# Supplementary note: substitutions in a nanobody against an orphan protein from *Marinomonas mediterranea*

## The starting design and how it sits

The target is an orphan protein from *Marinomonas mediterranea*; the sequence used here may be one domain of it. The binder is a nanobody of 114 residues. Both are numbered sequentially along the chains shown, so binder positions do not follow an antibody numbering scheme.

Target sequence: MQHHNSYKVLLLLSMYFFGECALADESAVQSKLFMSDAIVRFEQAKQGLSNRAEYCFEQEEQNTVSLNDEWFLAQAENTQQTILFALSIKAMDRCMSDARSAFTLAVFNVAVESGDTEKLEAWYELRRIESFAVPTNLAKKETVELLSSLDQKALLRLSKHPELSKPFRIQNFP

Starting nanobody sequence: DVQLQESGGGLVQAGGSLRLSCAASGSFLQFHQMGWWRQAPGKEREFVARIMYFFIEMLADSVKGRFTISIDSAENTLALQMNRLKPEDTAVYYCFAKRILEYWGQGTQVTVSS

Predicted structure:
Amino acid sequence: MQHHNSYKVLLLLSMYFFGECALADESAVQSKLFMSDAIVRFEQAKQGLSNRAEYCFEQEEQNTVSLNDEWFLAQAENTQQTILFALSIKAMDRCMSDARSAFTLAVFNVAVESGDTEKLEAWYELRRIESFAVPTNLAKKETVELLSSLDQKALLRLSKHPELSKPFRIQNFP
Amino acid sequence: DVQLQESGGGLVQAGGSLRLSCAASGSFLQFHQMGWWRQAPGKEREFVARIMYFFIEMLADSVKGRFTISIDSAENTLALQMNRLKPEDTAVYYCFAKRILEYWGQGTQVTVSS
């Protein structure tokens, strides 16, 4: 740590440890300091999400699952495909969840700490669109009713199966 | 049902540039992956570029530094900017989009003459 007694050095340390000071110049310096830290954390979280997405999507491309569960195999082929569809969504969501949450927090903190809401607004819009953009096959009333009619304990058991804990590719369907 | 349509292919001299576009019948933002693959005569289809999770870009090593992928949510188009084209880039280029199921366009021919 520097041992200089200069007014500017002491002022910056005071703002860093004790919060805002009364002067306009001190407020501008403090705002610039916090904005830089929040941007660094944002860039780190963005890189973390990027790295995690690369991993999760590579796992999806490489993983072909051959499920030997007796209950699953007893279902009609169309029902089996619908089950794998739903489980694939859950597996990808589980794979991405922690990195997505860390990125969401970092984006939120940029807005809070700097007052610049542009990144937060962009991220909110993408998340909102994703939340309403359900894959067409899963949004159909018949598909929702089918999934709801199945043994929910069996679906939960399958969702925790080791082969389904990582993203997986849905094999060819007629 | 999602349909994809490519445009922008054609004949170009080596060193030239082309911009491919892909239009979708639904919003591209519903997909977690979208991008481009290509197939040269007598070869298997190969990866070119993709955008994952809205903004995470991946490019094949053979095109890094020369190709750029982008999505315009306002225009609902996926674009591939191809610069410093080589004869080896000659292929049919296919647009794809995926969240679980893959959707593919019909392809657009890019021919790079020496």

Structures and outcomes here are computed, not measured: a structure prediction model places the binder on the target, and its scoring of the interface decides whether a substitution is called helpful or harmful.

In the modelled complex, the nanobody sits on a helical surface that mixes greasy patches with acidic residues. Binder CDR2 supplies much of the contact. Its Phe55 rests against target Lys46, Leu49 and Phe103, while its Tyr53 reaches target Leu49, Met96, Arg100, Trp123 and Glu130. Binder Ile56 touches target Leu49 and Ser50, and binder Met52 lies on target Glu54 and Phe57.

Charge pairs surround this core. Binder Arg50 forms a salt bridge with target Glu61, Lys98 with target Glu60, and Arg99 with target Glu130. In CDR1, binder His32 hydrogen-bonds to target Glu130 and Gln33 touches target Phe57. In CDR3, binder Ile100 meets target Phe85, Ile89 and Ile170.

Each candidate below is built on the parent, meaning the best design so far, and is compared with it.

## I56S

Binder Ile56, in CDR2, rests against target Leu49 and Ser50. The substitution replaces a greasy side chain with a small polar one.

Against the parent, the I56S variant is predicted to win on affinity, and it becomes the new parent. Ser56 keeps its contact with target Ser50 but loses Leu49. Elsewhere, binder Phe54 gains target Trp123 and binder Ile100 gains target Pro135. The smaller side chain may ease the fit of its neighbors, though this is only an inference.

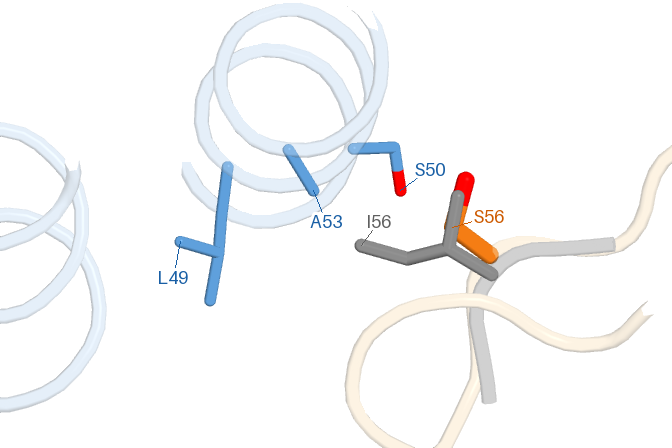
Close-up of I56S, with the old side chain in gray, the new one in orange, and target residues Leu49, Ser50 and Ala53 in blue. Dashes in these pictures mark polar contacts in a single prediction; only those that persist from model to model count as bonds in the text.

## Q33Y + R99P + L101V

Binder Gln33, in CDR1, touches target Phe57. In CDR3, binder Arg99 hydrogen-bonds to the backbone of target Glu130 and Ala133, and binder Leu101 lies on target Phe85.

For the mutant Q33Y + R99P + L101V, target binding is predicted to be greatly diminished, so the parent stays. The model no longer places the complex with confidence, leaving no reliable new contacts to describe. Proline cannot offer the side-chain hydrogen bonds of arginine, which may contribute, but the three changes are not separated here.

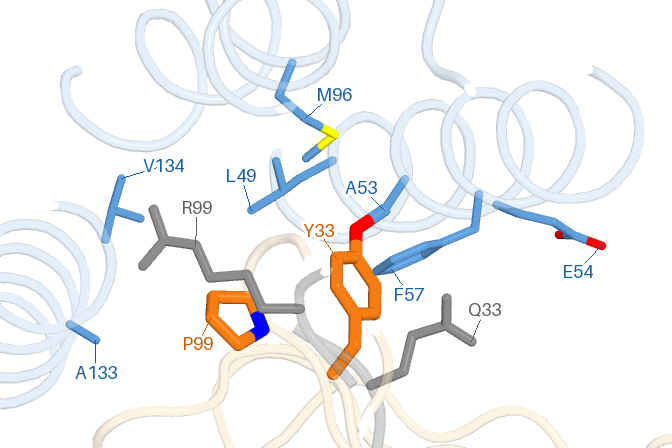
Close-up of R99P and Q33Y, with target residues Leu49, Ala53, Glu54, Phe57, Met96, Ala133 and Val134.

## R50Y

Binder Arg50 is in CDR2. It pairs with target Glu61 in the starting design but has no steady target contact in the current parent. Tyrosine removes its positive charge and brings an aromatic ring.

The R50Y substitution is predicted to reduce affinity for the target by a large margin, and the parent is retained. No trustworthy placement emerges for Tyr50. A plausible reason is the loss of positive charge near an acidic part of the target, even though the parent's own contacts do not show a stable pair.

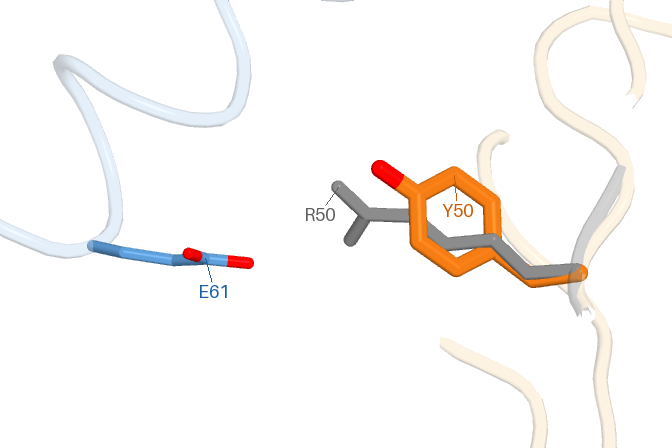
Close-up of R50Y, with the variant laid onto the earlier design's pose and target residue Glu61 drawn.

## L29W + H32W + K98N

Two of these positions are in CDR1: binder Leu29 rests against target Leu126 and Ile129, and binder His32 touches target Phe57 and Glu130, with a hydrogen bond to the latter. In CDR3, binder Lys98 forms a salt bridge with target Glu60.

Consider L29W + H32W + K98N, which is predicted to worsen binding severely; the parent is unchanged. The modelled pose is too uncertain to read contacts from. Two bulky rings arrive and one positive charge disappears together, so the loss cannot be assigned to any one of them.

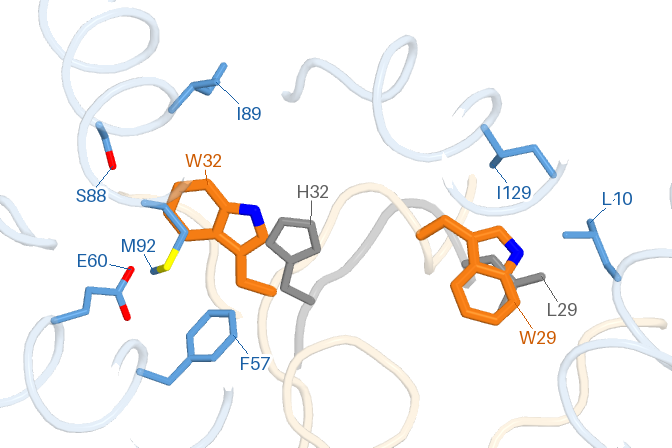
Close-up of H32W and L29W, with target residues Leu10, Phe57, Glu60, Ser88, Ile89, Met92 and Ile129.

## Q33E

Binder Gln33 returns alone, from its place against target Phe57. Glutamate is close to glutamine in size but carries a negative charge.

Against the parent, the Q33E variant is predicted to lose heavily on affinity, and it is not carried forward. The model cannot settle on a pose for it. Because size hardly changes, the added charge is the likely problem: target Glu60 and Glu61 are nearby and would repel it.

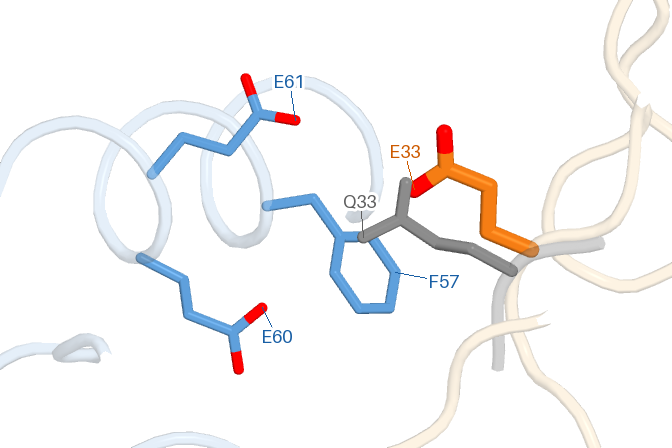
Close-up of Q33E, with target residues Phe57, Glu60 and Glu61.

## H32R + S56L + M58R

Binder His32 touches target Phe57 and Glu130 and hydrogen-bonds to Glu130. In CDR2, binder Ser56 contacts target Ser50, and binder Met58 has only a marginal contact with target Glu54.

For the mutant H32R + S56L + M58R, target binding is predicted to be enhanced, and all three changes enter the parent. The pose shifts. Arg58 now forms a salt bridge with target Glu54 and a hydrogen bond with target Asn51, and also touches target Ser50. Leu56 meets target Leu49 and Ser50, while Arg32 keeps only Phe57. Binder Tyr53 gives up target Leu49 and Arg100 but gains Ala53 and Phe57. The new charge pair at position 58 is a likely contributor, although the three effects are not isolated.

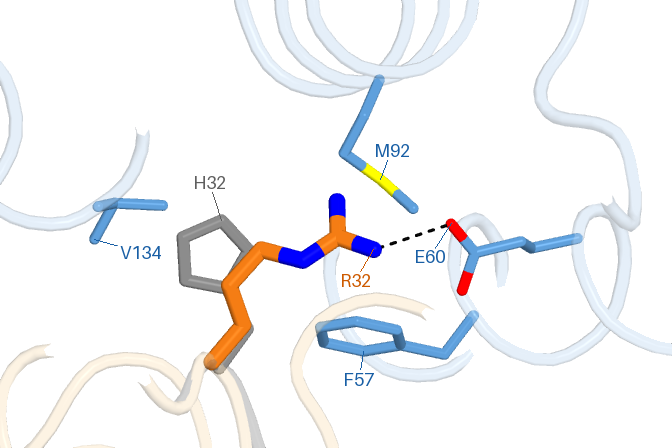
Close-up of H32R, with the old binder laid onto the new pose and target residues Phe57, Glu60, Met92 and Val134.

## Y53F + E57P + I100F

Binder Tyr53, in CDR2, lies against target Ala53, Phe57 and Met96. Its neighbor Glu57 comes only marginally near target Ser50. In CDR3, binder Ile100 meets target Phe85 and Ile170.

The Y53F + E57P + I100F substitution is predicted to be roughly neutral with respect to affinity for the target, and the parent stays. Phe53 keeps the old contacts and adds target Met92. The backbone of Pro57 hydrogen-bonds to target Ser50, and Phe100 adds target Ser88 and Ile89. These extra contacts bring no predicted gain, and the model's picture does not explain why.

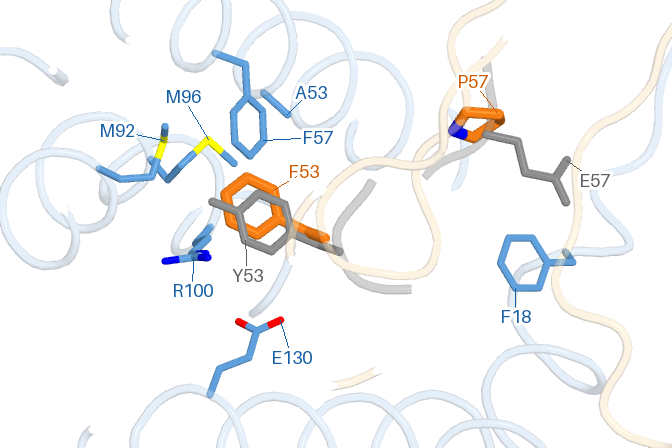
Close-up of Y53F and E57P, with target residues Phe18, Ala53, Phe57, Met92, Met96, Arg100 and Glu130.

## F55V

Binder Phe55, in CDR2, is surrounded by target Phe17, Lys46, Leu49, Phe103, Trp123 and Leu126. Valine stays greasy but is much smaller and has no ring.

Consider F55V, which is predicted to worsen binding by a wide margin, leaving the parent in place. A confident pose is lost along with the ring. The likely reason is that valine is too small to replace phenylalanine's broad contact with this greasy pocket.

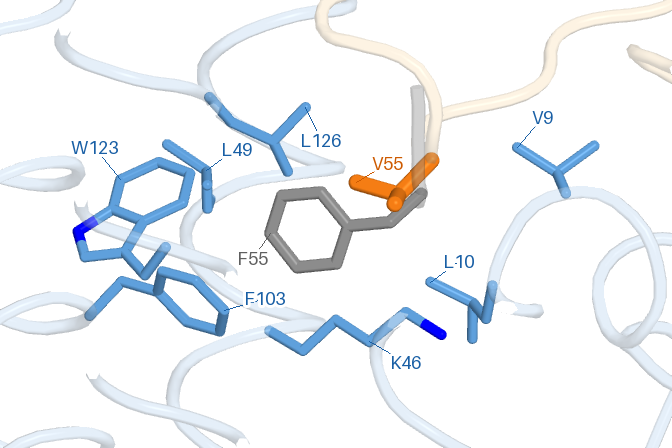
Close-up of F55V, with target residues Val9, Leu10, Lys46, Leu49, Phe103, Trp123 and Leu126.

## L29T + R99S + L101V

Binder Leu29 rests on target Ile129. Binder Arg99 now has only slight contact with target Val134 and Asn137, and binder Leu101 lies on target Phe173. All three side chains become smaller.

Against the parent, the L29T + R99S + L101V variant is predicted to come out about level on affinity, and it is not adopted. The pose shifts, yet Thr29 still touches target Ile129. Ser99 grazes target Pro135, and Val101 keeps a weak contact with target Phe173. The replaced contacts were mostly modest, which may be why trimming them costs little, although opposing effects could also cancel.

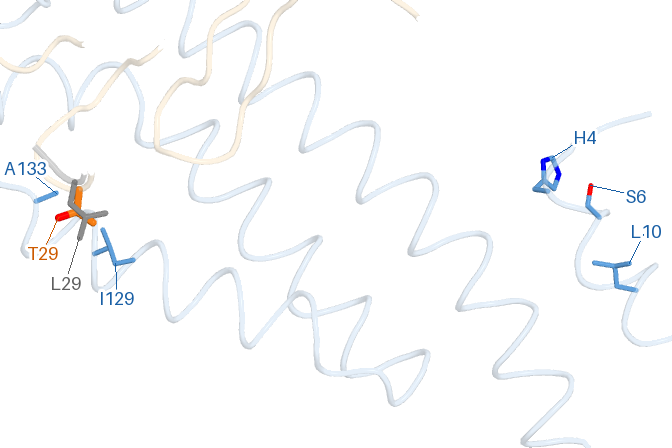
Close-up of L29T, with target residues His4, Ser6, Leu10, Ile129 and Ala133.

## F55L

Binder Phe55 still sits among target Phe17, Lys46, Leu49, Phe103, Trp123 and Leu126. Leucine is larger than valine but, like it, lacks an aromatic ring.

For the mutant F55L, target binding is predicted to be greatly diminished, and the parent keeps Phe55. Again the model finds no dependable pose. Leucine is greasy, so greasiness alone does not seem to be enough; the size and flat ring of phenylalanine probably matter.

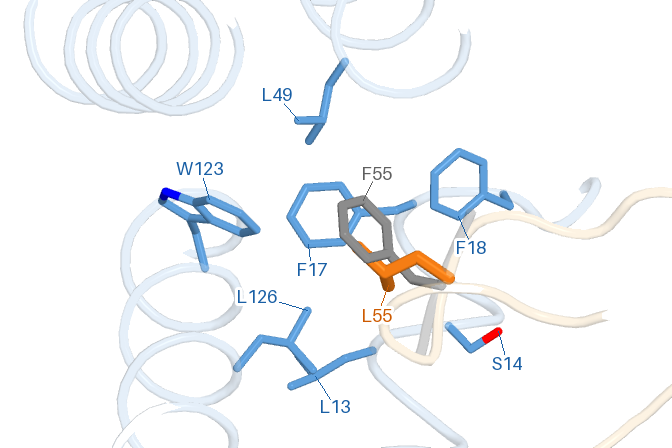
Close-up of F55L, with target residues Leu13, Ser14, Phe17, Phe18, Leu49, Trp123 and Leu126.

## R99L

Binder Arg99, in CDR3, has only slight contact with target Val134 and Asn137. Leucine exchanges its charge for a greasy side chain.

The R99L substitution is predicted to enhance affinity for the target, and Leu99 joins the parent. Its own contacts remain slight, now with target Glu60, Phe85 and Val134. Binder Arg32 meanwhile gains a salt bridge with target Glu130. Leucine may suit the greasy neighbors Phe85 and Val134 better than arginine does, but such light contacts leave the explanation tentative.

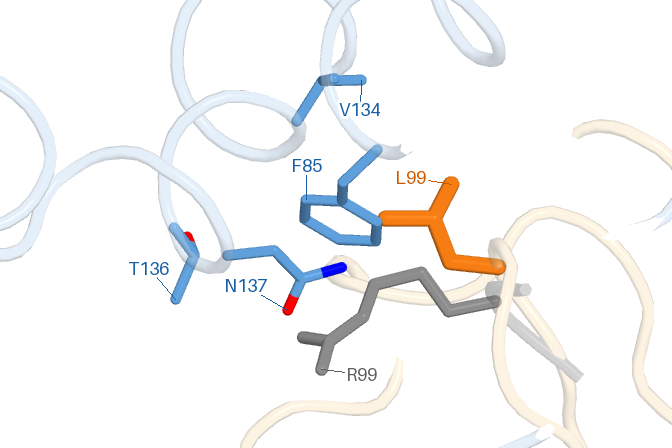
Close-up of R99L, with target residues Phe85, Val134, Thr136 and Asn137.

## F54S

Binder Phe54, in CDR2, lies against target Leu126. Serine is small and polar.

Consider F54S, which is predicted to leave binding about where it was; the parent is kept. Ser54 retains only a trace of contact with target Leu126. Binder Arg32 leaves target Glu130 for Phe57 and a salt bridge with target Asp93. Phe54 has just one target neighbor to lose, which may explain the small effect.

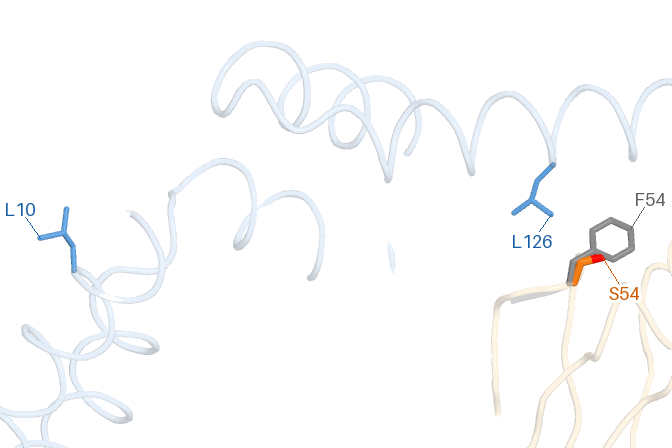
Close-up of F54S, with target residues Leu10 and Leu126.

## F54M

The same binder Phe54, resting on target Leu126, is now replaced by methionine, which is greasy and flexible but not aromatic.

Against the parent, the F54M variant is predicted to tie, more or less, on affinity, and Phe54 remains. Met54 keeps the contact with target Leu126, and binder Arg32 again turns from target Glu130 to Phe57 and Asp93. The site appears to need neither a ring nor a particular polarity.

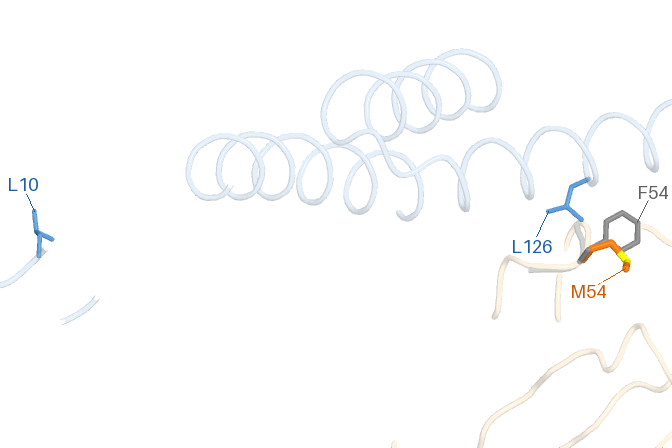
Close-up of F54M, with target residues Leu10 and Leu126.

## Q30W

Binder Gln30, in CDR1, makes only marginal contact with target Ala133. Tryptophan is far larger and aromatic.

For the mutant Q30W, target binding is predicted to be preserved at about the same level, so the parent does not change. Trp30 touches target Val134, Pro135 and Thr136, and its side chain hydrogen-bonds to the backbone of Val134. Why these additions earn nothing is not evident from the contacts.

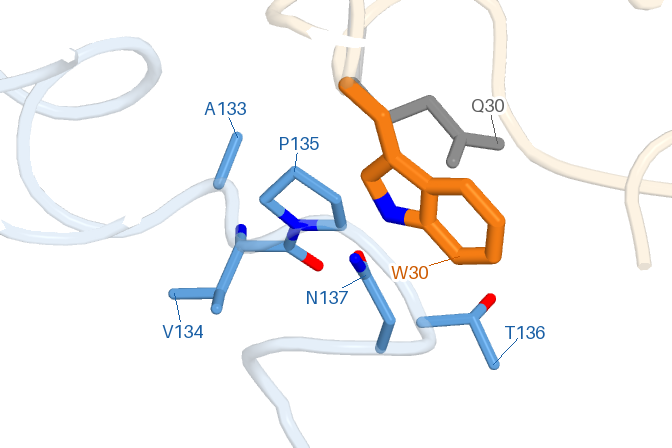
Close-up of Q30W, with target residues Ala133, Val134, Pro135, Thr136 and Asn137.

## M52L

Binder Met52, in CDR2, lies against target Ala53, Glu54 and Phe57. Leucine is also greasy, but branched and less flexible.

The M52L substitution is predicted to reduce affinity for the target, and Met52 stays. Leu52 touches the same three target residues, and binder Tyr53 even gains target Arg100. The contacts therefore do not account for the loss; a subtle difference in shape is possible but unproven.

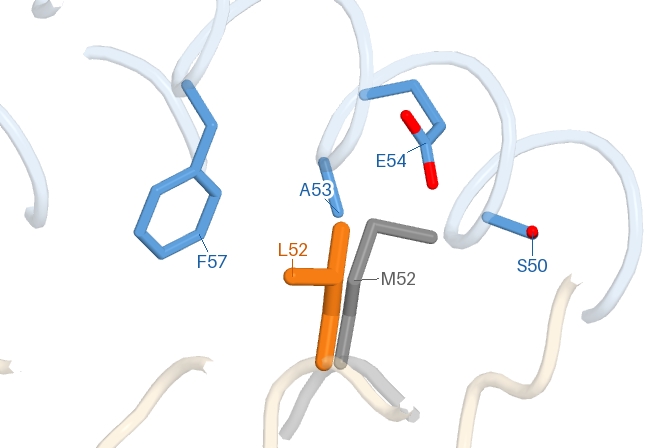
Close-up of M52L, with target residues Ser50, Ala53, Glu54 and Phe57.

## R32N

Binder Arg32, in CDR1, forms a salt bridge with target Glu130, hydrogen-bonds to that residue's backbone, and touches target Val134. Asparagine is shorter and uncharged.

Consider R32N, which is predicted to leave binding nearly unchanged; the parent retains Arg32. Asn32 touches target Phe57 instead, and binder Lys98 loses its salt bridge with target Glu61. The arginine's charge pair thus seems to add little overall, perhaps because it lies outside the contacts that matter most.

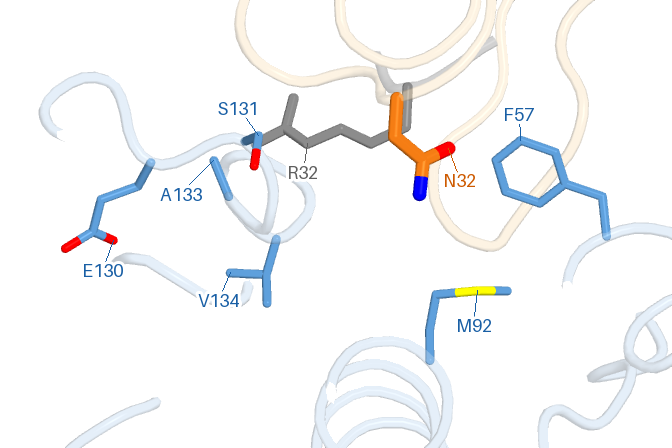
Close-up of R32N, with target residues Phe57, Met92, Glu130, Ser131, Ala133 and Val134.

## The best design

The best design is the parent carrying H32R + I56L + M58R + R99L relative to the start. It is predicted to bind far better than the starting nanobody, and its modelled interface is confident.

Best nanobody sequence: DVQLQESGGGLVQAGGSLRLSCAASGSFLQFRQMGWWRQAPGKEREFVARIMYFFLERLADSVKGRFTISIDSAENTLALQMNRLKPEDTAVYYCFAKLILEYWGQGTQVTVSS

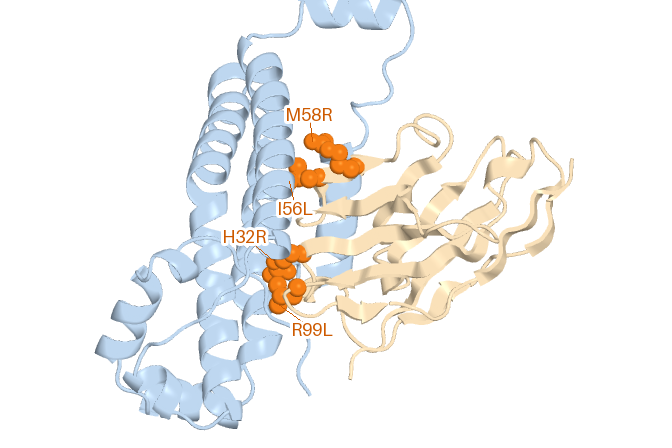
The whole final complex, with the target in pale blue, the binder in pale orange, and the side chains that differ from the start as orange spheres.

## What this target wants from a binder

The predictions favor a large aromatic side chain at binder position 55, set among target Lys46, Leu49, Phe103, Trp123 and Leu126. Both smaller, non-aromatic replacements lose heavily, making this the clearest lesson. Methionine is favored over leucine at position 52, for reasons the contacts do not reveal.

Around that core, the target's acidic residues favor positive or neutral partners. Arginine is preferred to tyrosine at position 50, where it pairs with target Glu54 in the best design. Arginine at position 58 also pairs with Glu54, although it arrived with two other changes. Glutamine is preferred to glutamate at position 33, so new negative charge facing target Glu60 and Glu61 is best avoided. Lysine at position 98 pairs with both of those glutamates, but its importance was never isolated.

At position 99, leucine is favored over arginine; serine was tolerated and proline was part of a failed combination, neither tested alone. At position 56, serine improves on isoleucine, while leucine came in with a successful group, so no firm preference follows. Positions 30, 32 and 54 look tolerant of the single changes tried in the later parent. Added contacts there, as with tryptophan at position 30, are no guarantee of a predicted gain.